# Shaping a minibinder against a SmpA/OmlA domain protein

The starting design is an 84-residue minibinder with three helices, the first of which lies along the target. That target is a lipoprotein SmpA/OmlA domain-containing protein, or possibly one domain of it, from unclassified Candidatus Omnitrophota.

Target sequence: MIPLRRKCLLVAAAALFLSGCAKLQHLDQLLTLKDLSEEQERLHQHVKKQDDRFKALLGAVEDKTIGRYADERKILKNFGEPVYREEMAQGNQKFNRWTYRYTTRFFDSPKVYLYLDSSGHLLRWELIGGEHGTIQ

Starting design: NDEEYKDLEIALFLKIYQILMVLGEKYAEKKGYGKKKHKLISMLAWARSEKVAFENDPRKVKDEQIMEFANEQLEKIKEILEAQ

A model of the two together, with the target as the first chain:
Amino acid sequence: MIPLRRKCLLVAAAALFLSGCAKLQHLDQLLTLKDLSEEQERLHQHVKKQDDRFKALLGAVEDKTIGRYADERKILKNFGEPVYREEMAQGNQKFNRWTYRYTTRFFDSPKVYLYLDSSGHLLRWELIGGEHGTIQ
Amino acid sequence: NDEEYKDLEIALFLKIYQILMVLGEKYAEKKGYGKKKHKLISMLAWARSEKVAFENDPRKVKDEQIMEFANEQLEKIKEILEAQ
Repeated sequence: MIPLRRKCLLVAAAALFLSGCAKLQHLDQLLTLKDLSEEQERLHQHVKKQDDRFKALLGAVEDKTIGRYADERKILKNFGEPVYREEMAQGNQKFNRWTYRYTTRFFDSPKVYLYLDSSGHLLRWELIGGEHGTIQ
Repeated sequence: NDEEYKDLEIALFLKIYQILMVLGEKYAEKKGYGKKKHKLISMLAWARSEKVAFENDPRKVKDEQIMEFANEQLEKIKEILEAQ
């Protein structure tokens, strides 16, 4: 018998441990402590690059200048790949919803939906969870 | 080379993680989960995506497989959450 307390404690401990140690354990599987530090820095640079692109998109949405990037080529060039793409249908029309957000900050963090038609033209956008001056 | 391989590995990891987080948040919203379970999903998504990225050669993984990996890992996360 595994007591319910142990099961809950294991999950809670893993959650606390993983939030603080997940990146560390990932790098430990690869190499030595020196190599771990270099891998952490490489990961942080990838995350920073993606997050800086999202900050630029967020700024364009908040400044209402996003319309200058009216097609998928311009969006990809200036803001990079979305984290997720999904095809949607509304009545007889198909369109794509592109999800942009911070790479590793998820709860209570802003996200942007871009809606593109089948030809790649930007139809509209949504900002979810954005707050002026607190998006960092 | 070795640095290029490491960059591809990190990119694969982040792609799986990001998709898994989108799917996990959708599932959490569907189930009405609170902040505690949202946080657990994010931690599990990180650990599961790391595991998959290490188990595969990033040079050989196709876009279709990334989505398959994310869906498979989401099912494992659901099992853990439902055991709560």

The beginning of binder helix 1 meets the target helix bearing R42, L43 and H46. Farther along, it crosses the target's strand residues V83, Y84 and E86 and its loop around R101 and F106. Helices 2 and 3 add scattered contacts.

All structures and binding effects here are computed predictions, not experimental findings. Each variant is made from the best design so far, called the baseline, and compared with it.

## Helix 1 and its surroundings

Problem: Consider L23F, at a binder leucine that rests against target Y84. Does it raise, lower, or preserve predicted binding?

Solution: It lowers it sharply, and the variant has no reliable placement on the target. The space beside Y84 may be too tight for a phenyl ring.

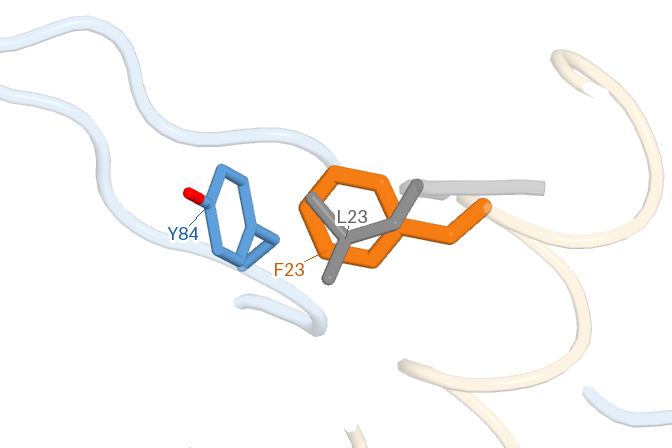
L23F beside target Y84, with the old side chain gray, the new one orange and the target's residues blue. The close-ups each come from a single predicted structure, whose polar contacts are dashed; the text counts only contacts that most of the models share.

Problem: Binder E29 has no lasting contact with the target. Is the target expected to be bound less tightly after E29Y?

Solution: Yes, far less tightly. No dependable binding arrangement emerges, and the contacts do not explain why.

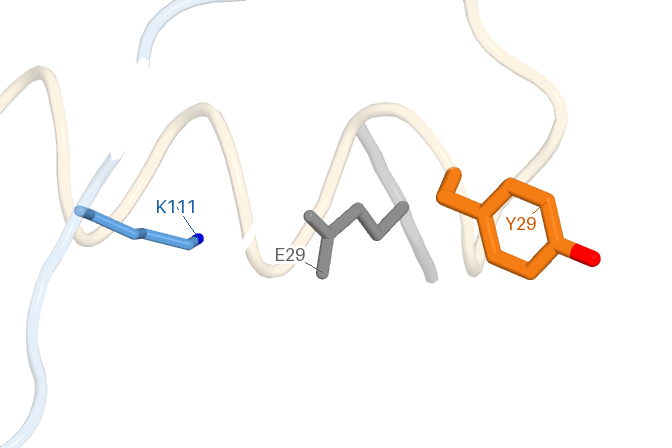
E29Y overlaid on the baseline pose, near target K111.

Problem: Might L23I, which gives target Y84 an isomer of its leucine neighbor, make this a weaker binder in the model?

Solution: Yes, a much weaker one, with an uncertain position on the target. Isoleucine is just as hydrophobic but branches closer to the backbone. Together with L23F, this suggests that the site depends on leucine's particular shape.

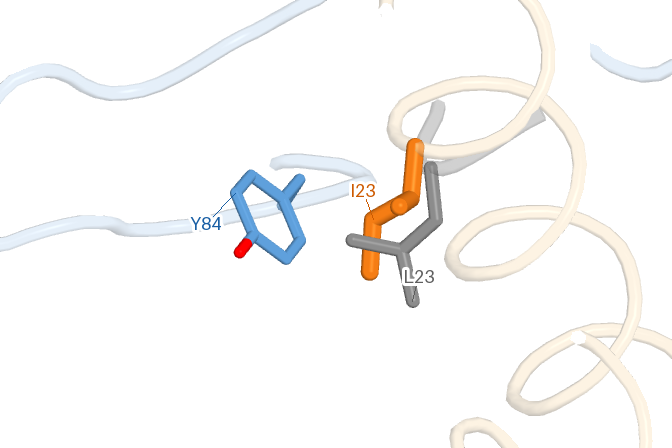
L23I overlaid on the baseline pose, beside target Y84.

Problem: Binder D7 forms a salt bridge with target R42, and both hydrogen-bonds to and leans on target H46. Does D7L raise, lower, or preserve predicted binding?

Solution: It lowers it greatly, leaving no trustworthy pose. Leucine can supply neither the charge nor the hydrogen bond, which this polar patch probably needs.

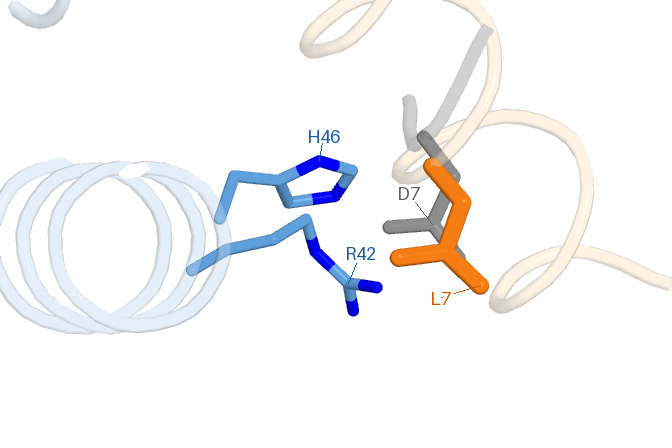
D7L overlaid on the baseline pose, with target R42 and H46.

Problem: L44, on binder helix 2, makes no consistent target contact. Will modelled binding be looser after L44H?

Solution: Yes, far looser, and the complex is poorly defined. No lost contact accounts for this, though a polar histidine might disturb the binder's own packing.

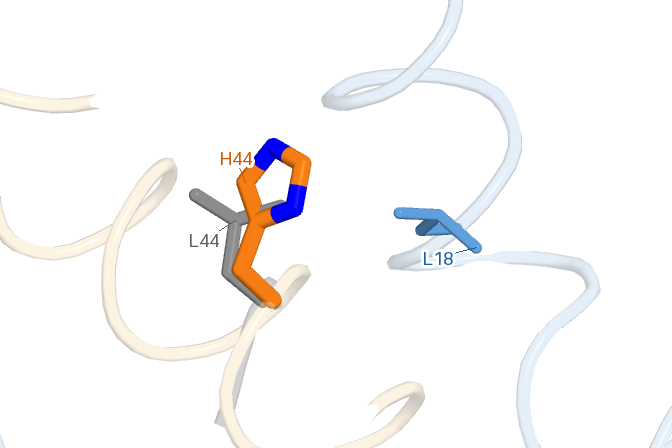
L44H overlaid on the baseline pose, near target L18.

Problem: Binder K6 only grazes target R42. Could K6V weaken predicted binding?

Solution: Yes, severely, and the variant cannot be placed with confidence. So slight a contact hardly explains the loss, but valine's low preference for helices may contribute.

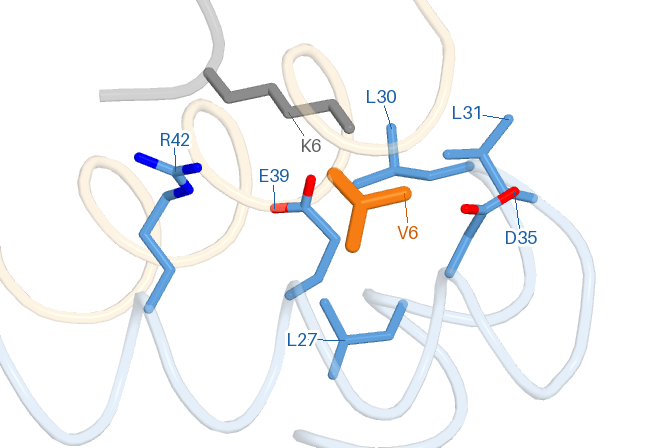
K6V overlaid on the baseline pose, with target residues including D35, E39 and R42.

Problem: Consider V22A, which shortens a binder side chain lying against target Y84. Does computed binding rise, fall, or hold?

Solution: It falls steeply, with no convincing pose. Alanine may leave a gap beside the tyrosine ring. The starting design remains the baseline.

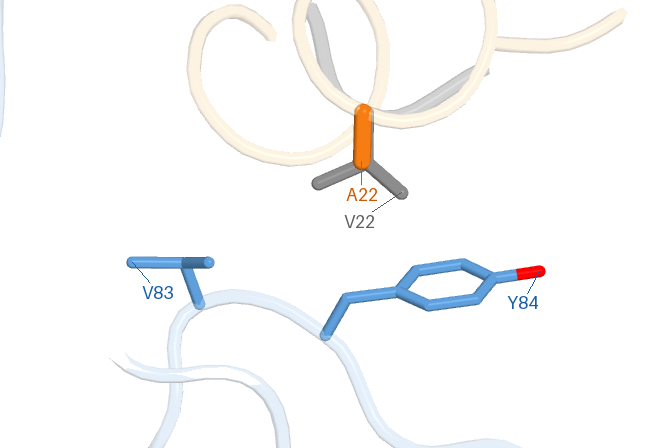
V22A overlaid on the baseline pose, beside target V83 and Y84.

## Helices 2 and 3 and the target's strands

Problem: F54, on binder helix 2, presses against target H26 and Q29. Is the target predicted to be bound less tightly after F54H?

Solution: No, more tightly. The binder shifts, and H54 has no persistent target contact. A smaller, more polar ring may let the rest of the interface settle better. F54H joins the baseline.

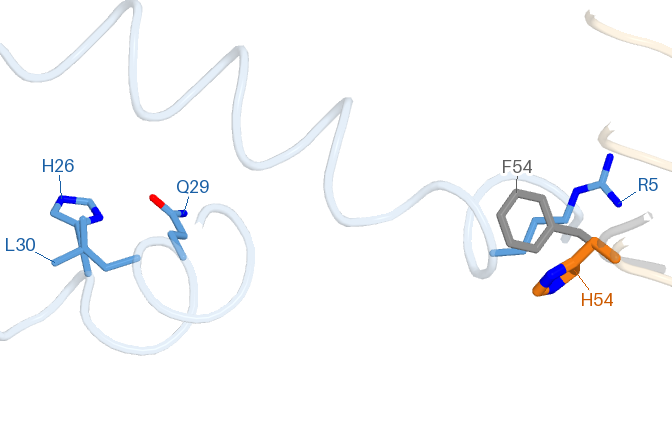
F54H with target R5, H26, Q29 and L30.

Problem: Binder K51 has no steady partner on the target. Might reversing its charge with K51D make a weaker binder in the model?

Solution: Not weaker, just about equivalent. D51 has no steady partner either, which may be why the charge matters little. The baseline keeps K51.

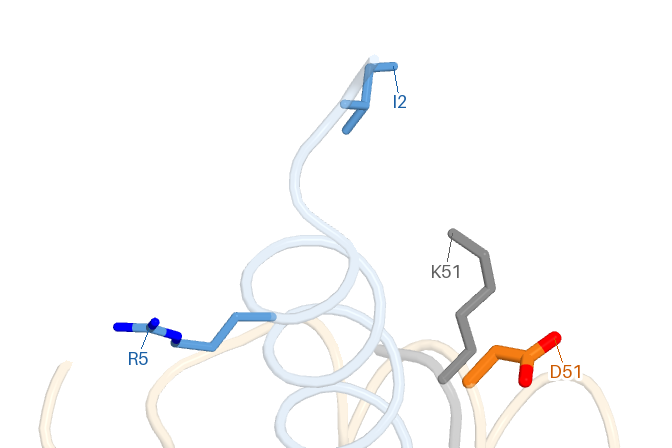
K51D near target I2 and R5.

Problem: Consider V22Y, which enlarges the binder's valine against target Y84. Does it raise, lower, or preserve predicted binding?

Solution: It lowers it substantially. Y22 touches target Y84 and T99 and hydrogen-bonds to R97, but the binder moves and its K26 loses the salt bridge to target E86. Since alanine also fares badly, the site seems to suit a side chain of about valine's size.

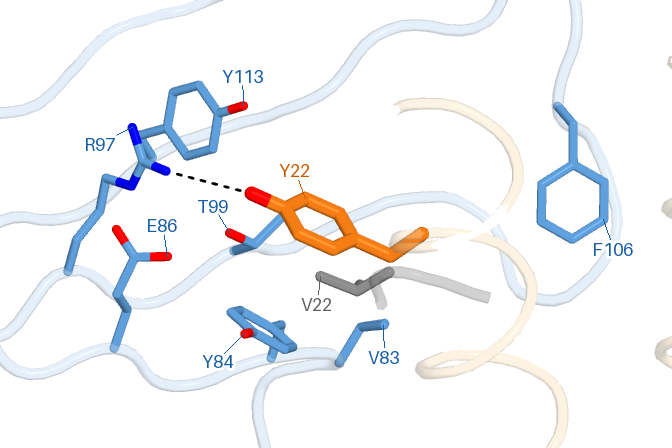
V22Y among target residues including Y84, E86, R97 and T99.

Problem: Binder H54 holds no regular contact with the target. Will modelled binding be looser after H54W?

Solution: Yes, much looser, with no reliable pose. Histidine does best here, then phenylalanine, then tryptophan, suggesting that bulky hydrophobic rings interfere with how the binder sits.

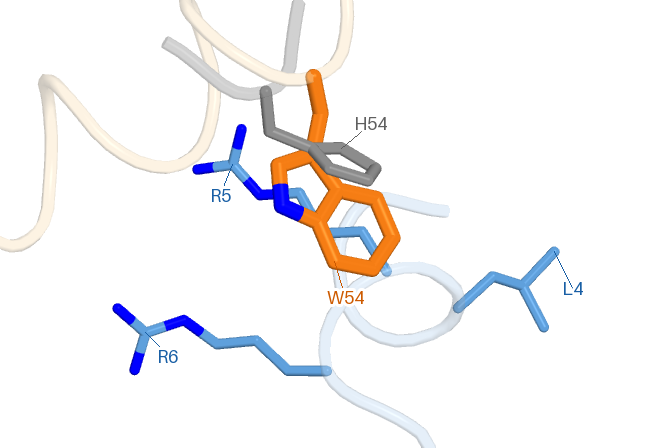
H54W overlaid on the baseline pose, near target L4, R5 and R6.

Problem: E79, on binder helix 3, lacks a stable target contact. Would E79K weaken predicted binding?

Solution: No, it stays about the same. K79 also finds no partner, probably because it lies far from the target. Elsewhere, binder Q18 gains a contact with target F106, without clear benefit. The substitution is not carried forward.

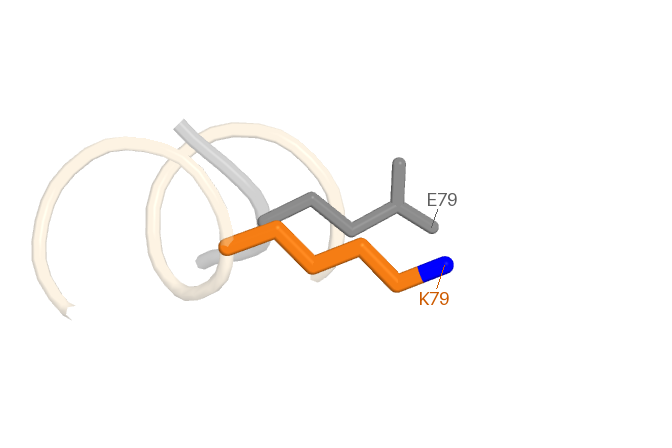
E79K, with no target residue close enough to be drawn.

## The target loop around F107

Problem: Consider H38Q, at a residue of binder helix 2 that sits against target F107. Does computed binding rise, fall, or hold?

Solution: It rises. Q38 meets the same F107, so the contacts alone do not explain the gain. Flexible glutamine may simply fit the ring more comfortably. H38Q joins F54H in the baseline.

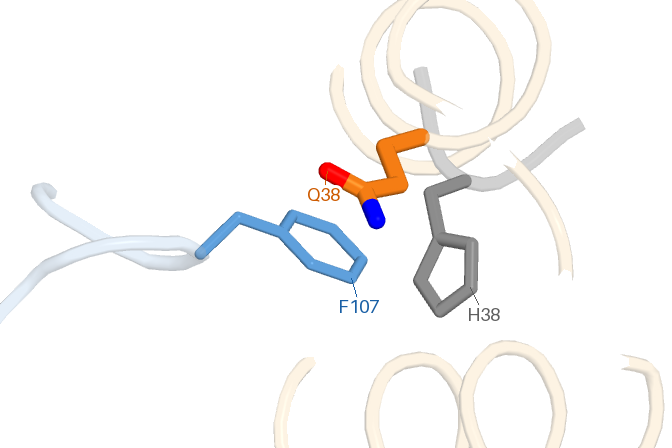
H38Q beside target F107.

Problem: In this baseline, binder M21 nestles against target F106 and F107. Is the target expected to be bound less tightly after M21W?

Solution: Yes, far less tightly. W21 touches target R101 and F106, and the binder shifts. Target F107 gains a contact with binder K39 but loses those with positions 21, 25 and 28. The large, rigid ring probably disrupts a fit that pliable methionine allows, and M21 stays.

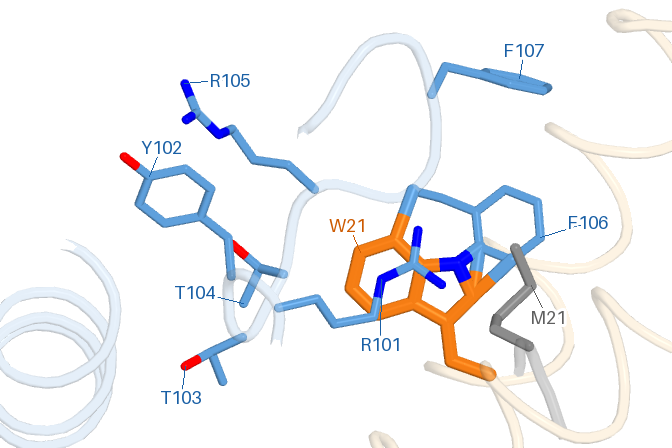
M21W with target residues R101 through F107.

Problem: Binder E25 forms salt bridges with target R101 and K111 and lies against F107. Might E25A make a weaker binder in the model?

Solution: Yes, a much weaker one, without a well-defined pose. Alanine has neither glutamate's charge nor its reach, so it likely gives up both the bridges and the packing. The baseline keeps E25.

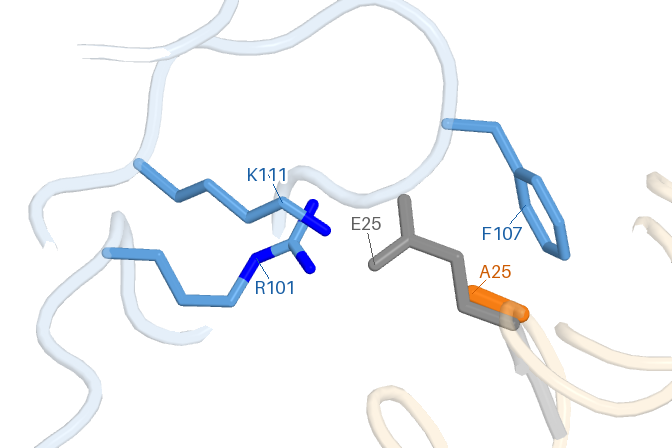
E25A overlaid on the baseline pose, with target R101, F107 and K111.

## The target helix around L43

Problem: Consider L14I, at a binder leucine touching target L43, V47 and T103. Does it raise, lower, or preserve predicted binding?

Solution: It roughly preserves it. I14 keeps target L43 and trades V47 and T103 for H46, while binder D7 stops packing against H46. This patch apparently accommodates a change in branching more easily than the one at binder position 23. The baseline keeps L14.

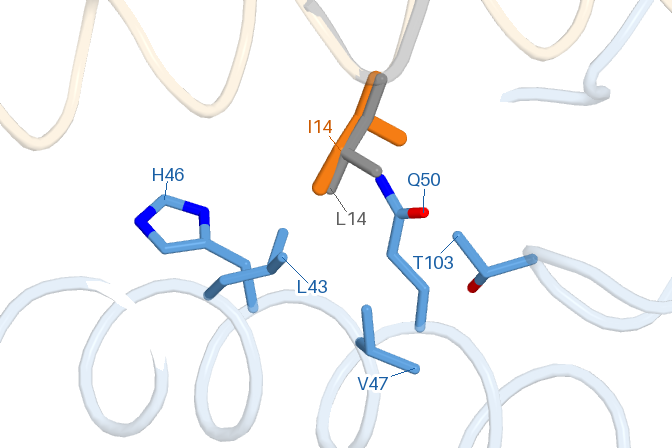
L14I with target L43, H46, V47, Q50 and T103.

## The whole interface

The best design is H38Q/F54H. Its interface is modelled with confidence, and it is predicted to bind far better than the starting design.

Final design: NDEEYKDLEIALFLKIYQILMVLGEKYAEKKGYGKKKQKLISMLAWARSEKVAHENDPRKVKDEQIMEFANEQLEKIKEILEAQ

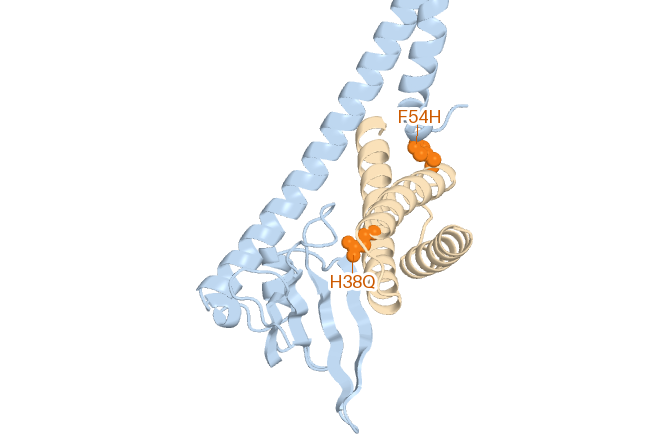
The final complex, with the target pale blue, the binder pale orange and the side chains changed by H38Q/F54H as orange spheres.

The predictions favor a binder whose first helix joins three patches of the target. At the target helix, they favor an acidic D7 facing target R42 and H46, with a hydrophobic leucine or isoleucine at binder position 14. Binder E3, I10, F13 and W46 also contact this helix, although no variant tests them.

At the strands, the predictions favor binder V22 and L23 fitted against target Y84, in a pose that keeps binder K26 paired with target E86. At the loop, they favor flexible M21 and Q38 around target F107, and an acidic E25 reaching target R101 and K111. At binder position 54, histidine is preferred to the larger rings tried, even though it makes no steady contact.

The predictions argue against removing the acids at binder positions 7 and 25, resizing V22, reshaping L23, or placing tryptophan at 21 or 54. They also advise care where target contact is slight or absent: K51D and E79K are tolerated, but K6V, E29Y and L44H each carry a large predicted cost.